# Mutating a minibinder against a Nostoc pentapeptide repeat protein

Target, a pentapeptide repeat protein from Nostoc: MDIEEFFSRLDAGENDFSGVDLSGAVLSEVDLSGINLSGADLSGAILCKTKLGGADLRDANLSGADLRGADLRVTRMEGVNLENANLLEVNWHGAEKYGAYFYNTVMPDGELLTEPNTYG

Starting binder, 70 residues: MKYSKEERDKIFEKRRKYYVAVQNGEDTEELRKELEQILEELVEPDDLDKFKDFVLNGDPENFDFDEIMQ

Predicted starting complex, target first:
Amino acid sequence: MDIEEFFSRLDAGENDFSGVDLSGAVLSEVDLSGINLSGADLSGAILCKTKLGGADLRDANLSGADLRGADLRVTRMEGVNLENANLLEVNWHGAEKYGAYFYNTVMPDGELLTEPNTYG
Amino acid sequence: MKYSKEERDKIFEKRRKYYVAVQNGEDTEELRKELEQILEELVEPDDLDKFKDFVLNGDPENFDFDEIMQ
């Protein structure tokens, strides 16, 4: 999906972006609270300080994404791929992480997980 | 798992909508009642007070939903 098209639909009040291709998108500091991005391709996306509270990210591909400082409170992340993602200073309190995949992931506290790990 | 995937999905989805409505300053009365009804229907009696306190009245930053739902 074209990033300009995405913002146009978002501004129009659309919420359902399940399965969309936003790989490499620059979305830093955007308010995406409550958005449906389930199954979306967000690989390599730049999501620094993005507001994603209450978002649905189930089965999304966030591999290689830069999420530093993002708000992920009360997100649904079941089955999310976070391989090579940077989660430094992410707030994910209340998030559902069952089946989330971590490998070479910088965790919210700065720890690098160097072994494959499926949460749950 | 303590709760089935279907039960977890119903609870998580209603809680997520409730949370978003609160953050947006929207009227949450109906969503709160619906969430309460779902919790009373699906959550085991021993867990029910804890779920109500954290989901409806508590600070979402201190609630480990994954731990309790296992």
């Amino acid at each position: 999906m074209d990033i300009e098209e995405f913002f146009s639909r978002l501004d129009a009040g659309e919420n359902d972006f399940s399965g969309v291709d936003l790989s490499g998108a620059v979305l830093s500091e955007v308010d995406l609270s409550g958005i449906n991005l389930s199954g979306a391709d967000l690989s390599g996306a730049i999501l620094c300080k993005t507001k994603l509270g209450g978002a649905d990210l189930r089965d999304a591909n966030l591999s290689g994404a830069d999420l530093r400082g993002a708000d992920l409170r009360v997100t649904r992340m079941e089955g999310v791929n976070l391989e090579n993602a940077n989660l430094l200073e992410v707030n994910w309190h209340g998030a559902e992480k069952y089946g989330a995949y971590f490998y070479n992931t910088v965790m919210p506290d700065g720890e690098l997980l160097t072994e494959p790990n499926t949460y749950g | 798992m303590k709760y089935s995937k279907e039960e977890r999905d119903k609870i998580f989805e209603k809680r997520r909508k409730y949370y978003v409505a609160v953050q947006n300053g929207e009227d949450t009365e109906e969503l709160r009642k619906e969430l309460e009804q779902i919790l009373e229907e699906l959550v085991e009696p021993d867990d029910l007070d804890k779920f109500k306190d954290f989901v409806l009245n508590g600070d979402p930053e201190n609630f480990d939903f994954d731990e309790i739902m296992q």

The site lies mostly on target loops. Gly53, Gly54 and Gly94 offer backbone, and Val74 a small hydrophobic surface, among the polar or charged Arg73, Arg76, Glu78, His93, Glu96 and Lys97. Tyr119 sits on a strand.

Every structure and outcome here is computed, and none reflects a measured affinity. Mutations are always in the binder, and each variant is built from and compared with the incumbent, the best design so far.

## Variant 1

Val20, in binder helix 1, rests against target Gly34 and Gly54. Asp66, in helix 4, contacts target Glu96 and Tyr119 and hydrogen-bonds to the Lys97 backbone. What does V20K/D66W do?

Result: The pair is predicted to be strongly deleterious, and no reliable binding mode emerges. Either larger side chain may crowd the target's loops.

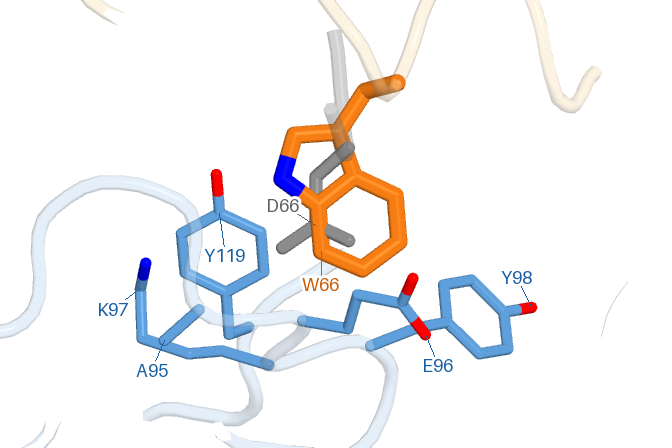
D66W beside target Glu96, Lys97 and Tyr119, with the old side chain gray, the new one orange and target residues blue. Here and below, any dashes link polar atoms that lie close in one sampled model; a bond that most other predictions lack is treated as absent in the text.

## Variant 2

In helix 1, Lys5 forms a salt bridge with target Glu78, while Glu13 pairs with target Arg76 and lies near Asp56. How does K5H/E13K fare?

Result: It is predicted to destabilize the complex greatly, leaving the binder's placement uncertain. Disrupted charge pairing is a plausible cause, though neither mutation is tested alone.

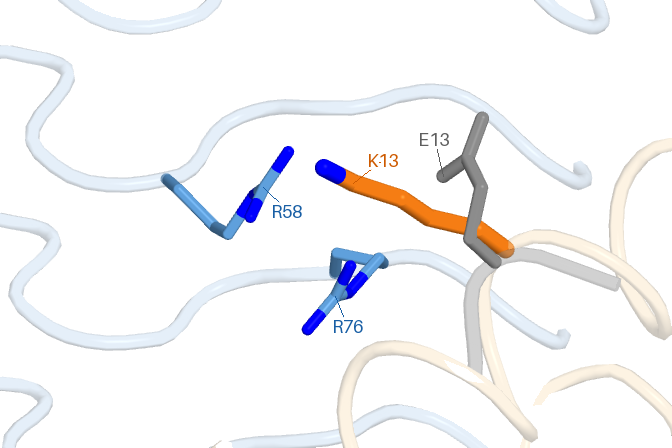
E13K with target Arg58 and Arg76.

## Variant 3

Arg8 and Phe12 lie in helix 1, the first grazing target Tyr98 and the second pressing against target Arg76 and Glu96. Asp66 bonds to the target's Lys97 backbone. What follows from R8K/F12D/D66M?

Result: A large destabilization is predicted, with no dependable pose. One suspect is F12D, which replaces a broad ring with a negative charge near target Glu96.

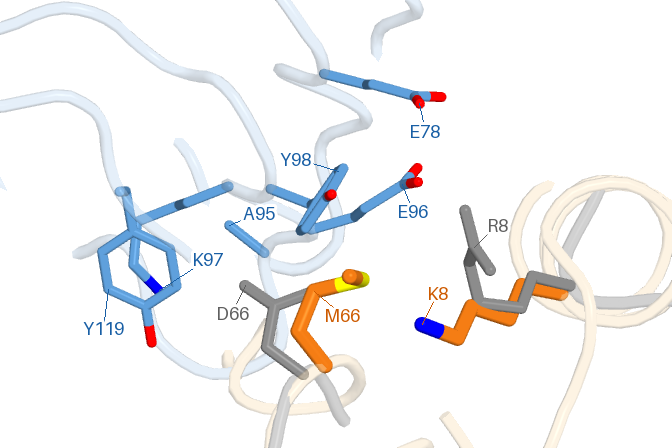
D66M and R8K with target Glu78, Glu96, Lys97, Tyr98 and Tyr119.

## Variant 4

Tyr19, in helix 1, covers target Gly53, Gly54, Arg73 and Val74 and hydrogen-bonds to Arg73. Asp66 meets target Glu96, Lys97 and Tyr119. What is the effect of Y19I/D66H?

Result: This variant is predicted to be highly deleterious, and its docking is unresolved. Glycines let a flat ring approach the backbone, a fit that branched isoleucine may not reproduce.

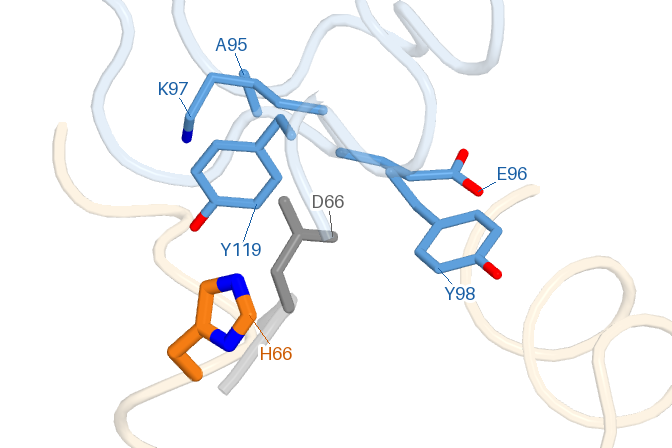
D66H with target Glu96, Lys97 and Tyr119.

## Variant 5

Arg15, in helix 1, touches target Val74 and bonds to the Gly94 backbone. Glu61, in a binder loop, forms a salt bridge with target Arg73 and meets His93 through packing and a backbone hydrogen bond. What does R15M/E61K do?

Result: The pair is predicted to stabilize the complex greatly and is carried forward in the new incumbent. Met15 only brushes target Val74, as Lys61 does His93. Elsewhere, binder Phe54 and Pro60 settle onto target Val74, and binder Phe65 onto target Glu96. The gain may be indirect, with the loss of polar contacts letting hydrophobic neighbors move closer.

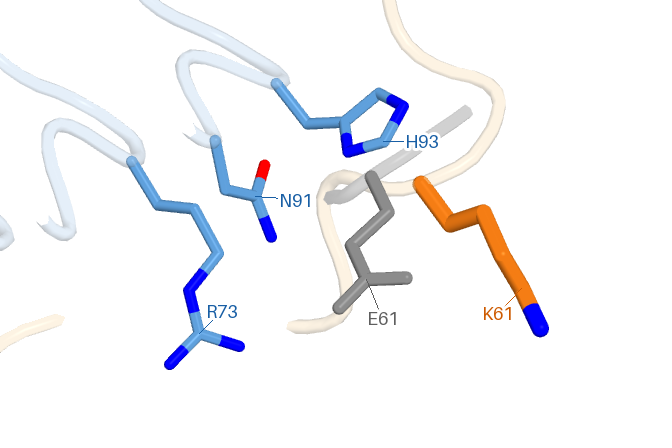
E61K with target Arg73, Asn91 and His93.

## Variant 6

Glu13 now skims target Arg76, and loop residue Phe63 rests on target Gly94. Asp66 has added a salt bridge to target Lys97. How does E13D/F63I/D66K compare?

Result: It is predicted to be neutral, so the incumbent stays. Asp13 pairs with target Arg76, Ile63 still meets target Gly94, and Lys66 retains only target Tyr119. New salt bridges, including binder Asp9 to target Arg58, may offset those lost from binder positions 5 and 66.

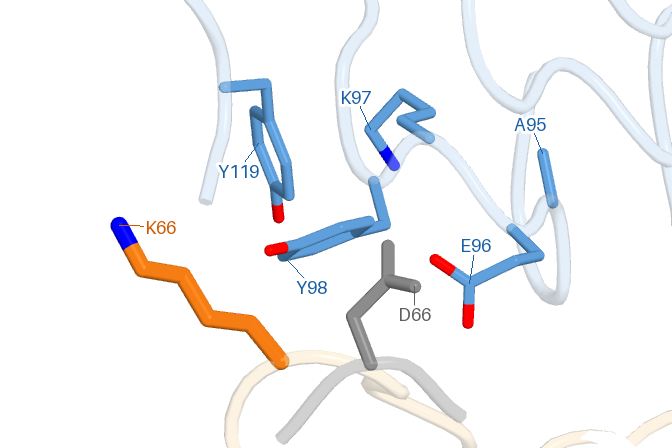
D66K with target Glu96, Lys97 and Tyr119.

## Variant 7

Glu13 lightly touches target Arg76, Tyr19 covers the target's Gly53 patch and bonds to Arg73, and Phe65, in helix 4, leans on target Glu96. What happens with E13Q/Y19F/F65N?

Result: The combination is predicted to be strongly deleterious. Gln13 has no lasting contact, Phe19 gives up target Gly54 and the Arg73 hydrogen bond, and Asn65 shifts to target Gly94. Losing the Phe65 ring may be costly, although its share is not isolated.

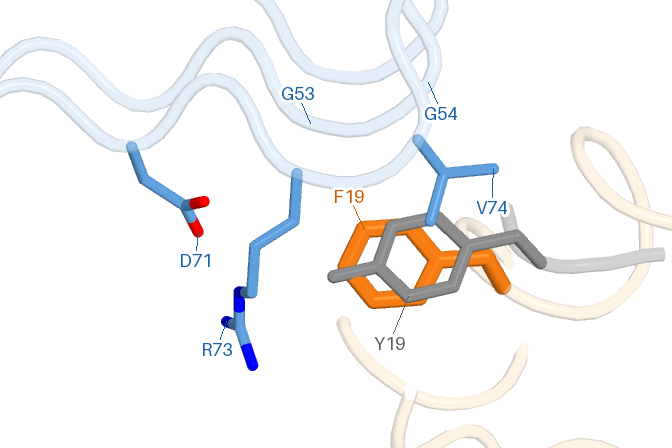
Y19F with target Gly53, Gly54, Arg73 and Val74.

## Variant 8

Lys5 pairs with target Glu78, and Tyr19 spans target Gly53, Gly54, Arg73 and Val74. What does K5Y/Y19Q bring?

Result: Severe destabilization is predicted, and the binder cannot be placed reliably. Glutamine can hydrogen-bond but lacks an aromatic face, which suggests that ring packing matters at position 19.

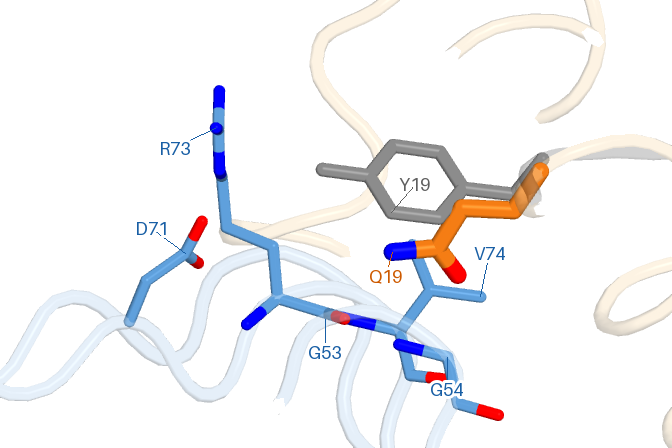
Y19Q with target Gly53, Gly54, Arg73 and Val74.

## Variant 9

Arg16, in helix 1, lies against target Gly54 and Arg76 and bonds to the Gly54 backbone. Glu13 grazes target Arg76. How does E13Y/R16E fare?

Result: It is predicted to destabilize the complex sharply, with no convincing arrangement. Glutamate's side chain cannot donate a hydrogen bond to a backbone carbonyl and may be repelled by target Asp56.

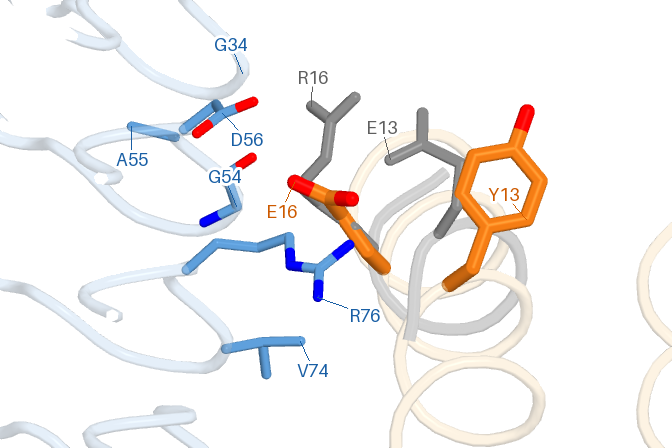
R16E and E13Y with target Gly54, Ala55, Asp56 and Arg76.

## Variant 10

Glu13 and Lys61 make glancing contact with target Arg76 and His93, respectively, while Asp66 engages target Glu96, Lys97 and Tyr119. What follows from E13H/K61L/D66G?

Result: These mutations are predicted to be highly deleterious. Leu61 lies against target His93, but His13 finds no steady partner and Gly66 scarcely reaches target Glu96. Glycine may both strip away packing and loosen helix 4.

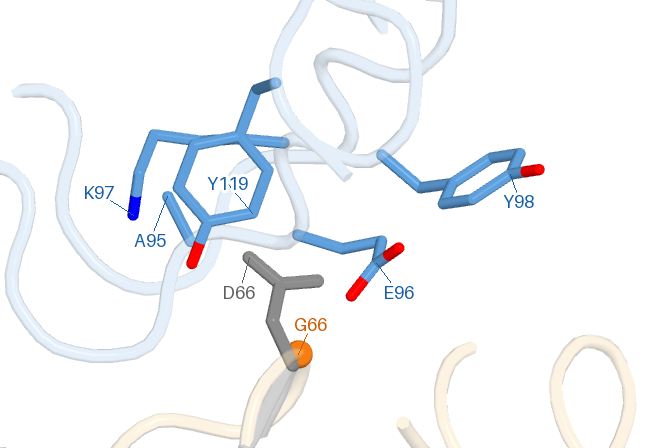
D66G with target Glu96, Lys97 and Tyr119.

## Variant 11

Arg16 bonds to the target's Gly54 backbone, Tyr19 bonds to target Arg73, and Phe63 sits on target Gly94. What is the effect of R16Q/Y19F/F63V?

Result: The variant is predicted to be beneficial and becomes the incumbent. Gln16 hydrogen-bonds to the backbone of target Gly54 and Ala55, Phe19 keeps its ring on target Gly53, Arg73 and Val74, and Val63 makes a backbone-to-backbone bond with target Gly94. Better pairing with exposed backbone probably helps, but the credit belongs to the set.

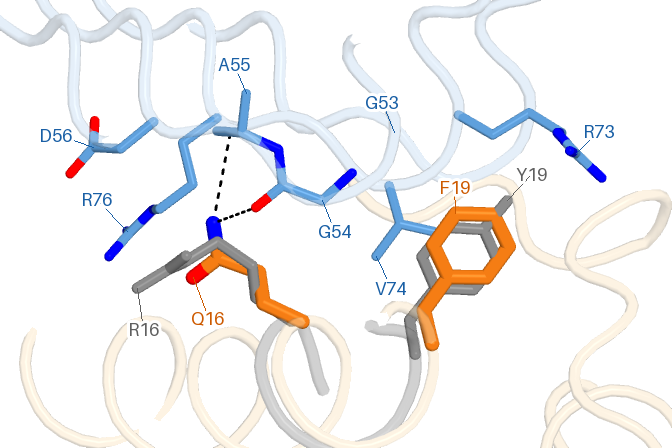
Y19F and R16Q with target Gly53, Gly54, Ala55, Arg73 and Arg76.

## Variant 12

Phe19 covers target Gly53, Arg73 and Val74, while Val20 now only skirts target Gly34, Gly53 and Gly54. What does F19Y/V20N do?

Result: The pair is predicted to be neutral and is not kept. Tyr19 regains the bond to target Arg73 and Asn20 bonds to the target's Gly54 backbone, but binder Met15 and Gln16 lose packing. The tyrosine hydroxyl appears optional, which points toward F65N or E13Q in variant 7.

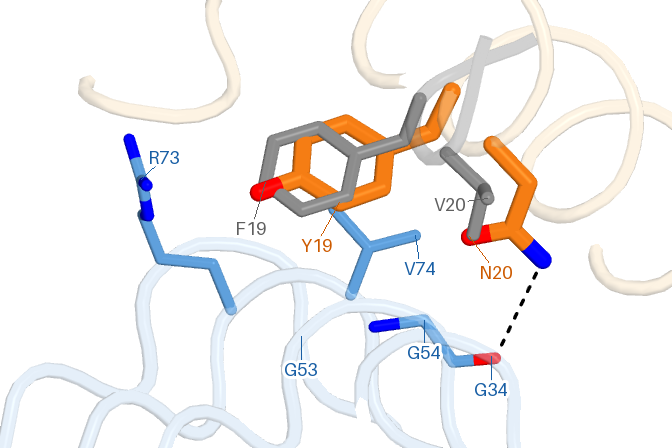
F19Y and V20N with target Gly34, Gly53, Gly54, Arg73 and Val74.

## Variant 13

In the binder loop, Pro60 nestles against target Arg73, Val74 and His93, Lys61 brushes target His93, and Val63 bonds to target Gly94. How does P60E/K61V/V63F compare?

Result: It is predicted to be strongly deleterious. Glu60 gains a salt bridge with target Arg73 and hydrogen bonds to Asn91 and His93, but leaves Val74. Val61 has no stable contact, and Phe63 touches target Gly94 without the backbone bond. The new polar contacts apparently cannot replace the loop's close fit.

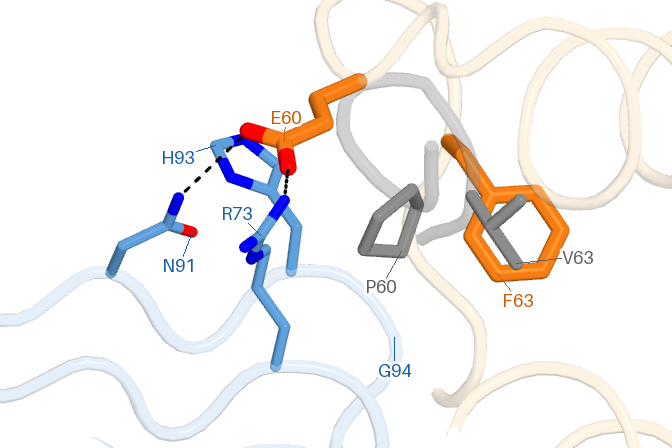
P60E and V63F with target Arg73, Asn91, His93 and Gly94.

## Variant 14

Gln16 bonds to the backbone of target Gly54 and Ala55, and Phe19 lies over target Gly53, Arg73 and Val74. What happens with Q16L/F19A?

Result: A major destabilization is predicted, without a trustworthy pose. Leucine's side chain cannot hydrogen-bond and alanine cannot fill a ring's space, so helix 1 probably loses much of its hold.

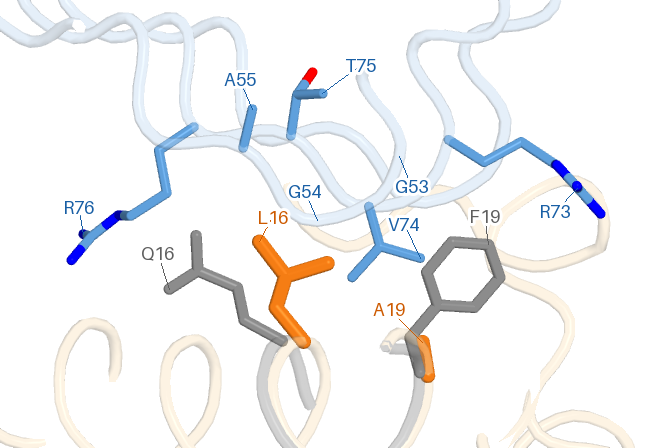
Q16L and F19A with target Gly53, Gly54, Ala55, Arg73 and Val74.

## Variant 15

Phe12 fits among target Val74, Thr75, Arg76, Ala95 and Glu96. Phe54, in helix 3, and Pro60 also meet target Val74. What does F12S/F54W/P60N bring?

Result: This set is predicted to be severely deleterious, and no clear binding geometry remains. Small polar replacements and a bulkier tryptophan plausibly disrupt the hydrophobic cluster around target Val74.

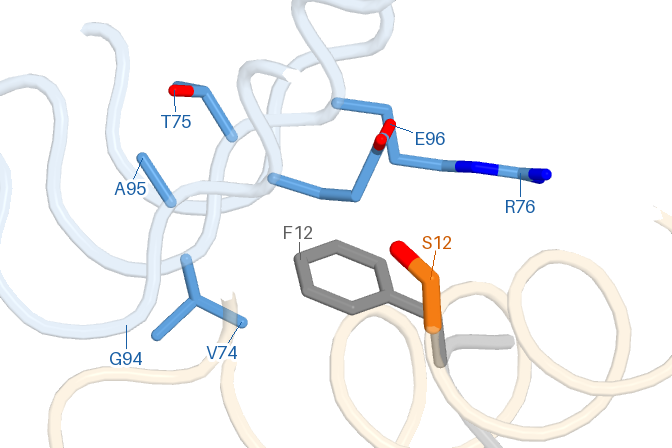
F12S with target Val74, Thr75, Arg76, Ala95 and Glu96.

## Variant 16

Lys5 pairs with target Glu78, close to Arg58 and Arg76. Binder Met15 and Phe54 both press on target Val74. How does K5L/M15L/F54L fare?

Result: It is predicted to destabilize the complex greatly. Leu5 and Leu54 lose steady contact, and Leu15 hardly reaches target Val74. Hydrophobicity alone seems insufficient, since leucine lacks the reach of methionine or phenylalanine.

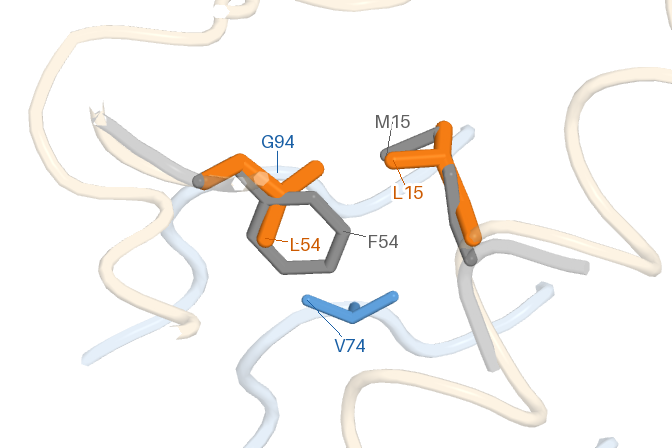
M15L and F54L with target Val74 and Gly94.

## Variant 17

Phe12 spans the target loops carrying Val74 and Glu96, and Asp66 holds target Lys97 by a salt bridge and a bond to its backbone. What follows from F12L/D66N?

Result: The pair is predicted to be deleterious. Leu12 retains only target Arg76 and Glu96, while Asn66 leaves target Lys97 and hydrogen-bonds to Tyr119. Partial packing by leucine may explain why the loss is milder than in the variants with aspartate or serine at position 12.

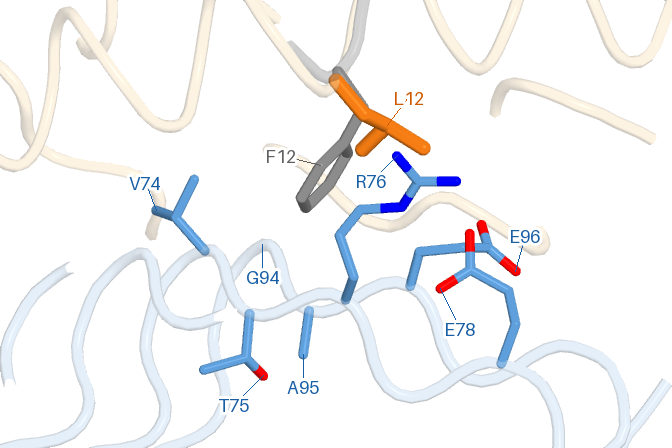
F12L with target Val74, Thr75, Arg76, Ala95 and Glu96.

## Variant 18

Pro60 contacts target Arg73, Val74 and His93, Lys61 grazes target His93, and the binder's terminal Gln70 skims target Tyr98 and Gly120. What does P60N/K61S/Q70N do?

Result: The variant is predicted to be strongly deleterious. Ser61 hydrogen-bonds to target His93 and Asn70 rests on target Tyr98, but Asn60 has no persistent contact. As in variant 13, lost proline packing likely outweighs added hydrogen bonds.

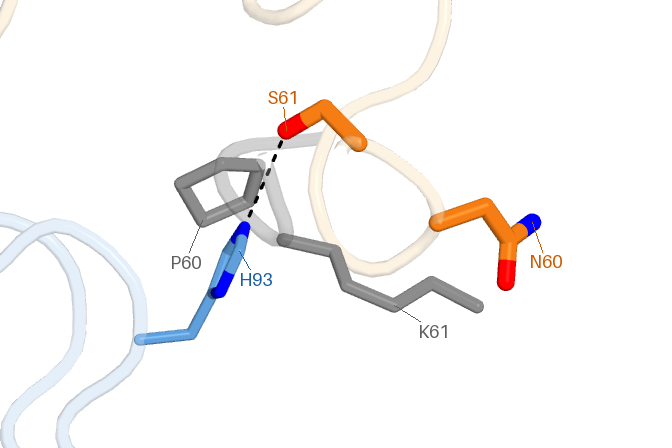
P60N and K61S with target His93.

## The resulting design

The best design overall is variant 11, which carries R15M/R16Q/Y19F/E61K/F63V and is predicted to form a far more stable complex than the starting binder.

Final sequence: MKYSKEERDKIFEKMQKYFVAVQNGEDTEELRKELEQILEELVEPDDLDKFKDFVLNGDPKNVDFDEIMQ

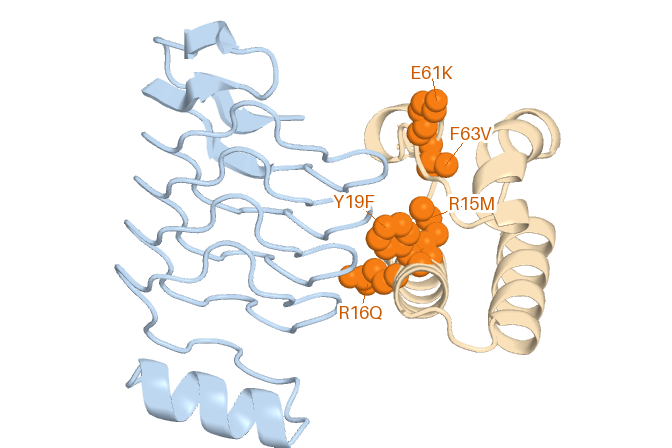
The whole final complex, with the target pale blue, the binder pale orange and side chains that differ from the start as orange spheres.

## What this target wants

The predictions favor a hydrophobic cluster around target Val74, built from binder Phe12, Met15, Phe19, Phe54 and Pro60. Position 19 appears to need an aromatic ring, either phenylalanine or tyrosine. Because mutations come in groups, each positional preference is an inference.

Around that cluster, the predictions favor hydrogen bonds to exposed target backbone: a side-chain donor such as Gln16 for target Gly54 and Ala55, and the Val63 main chain for target Gly94. In helix 4, Phe65 covers target Glu96 and Asp66 pairs with target Lys97, although lysine at 66 is tolerated in one combination. Binder Lys61 accompanies the largest gain while making little contact itself.

The predictions argue against shrinking the cluster's side chains or making them polar, replacing Pro60, or placing glutamate or leucine at 16, asparagine at 65 or glycine at 66. They favor keeping close packing over trading it for extra salt bridges or hydrogen bonds.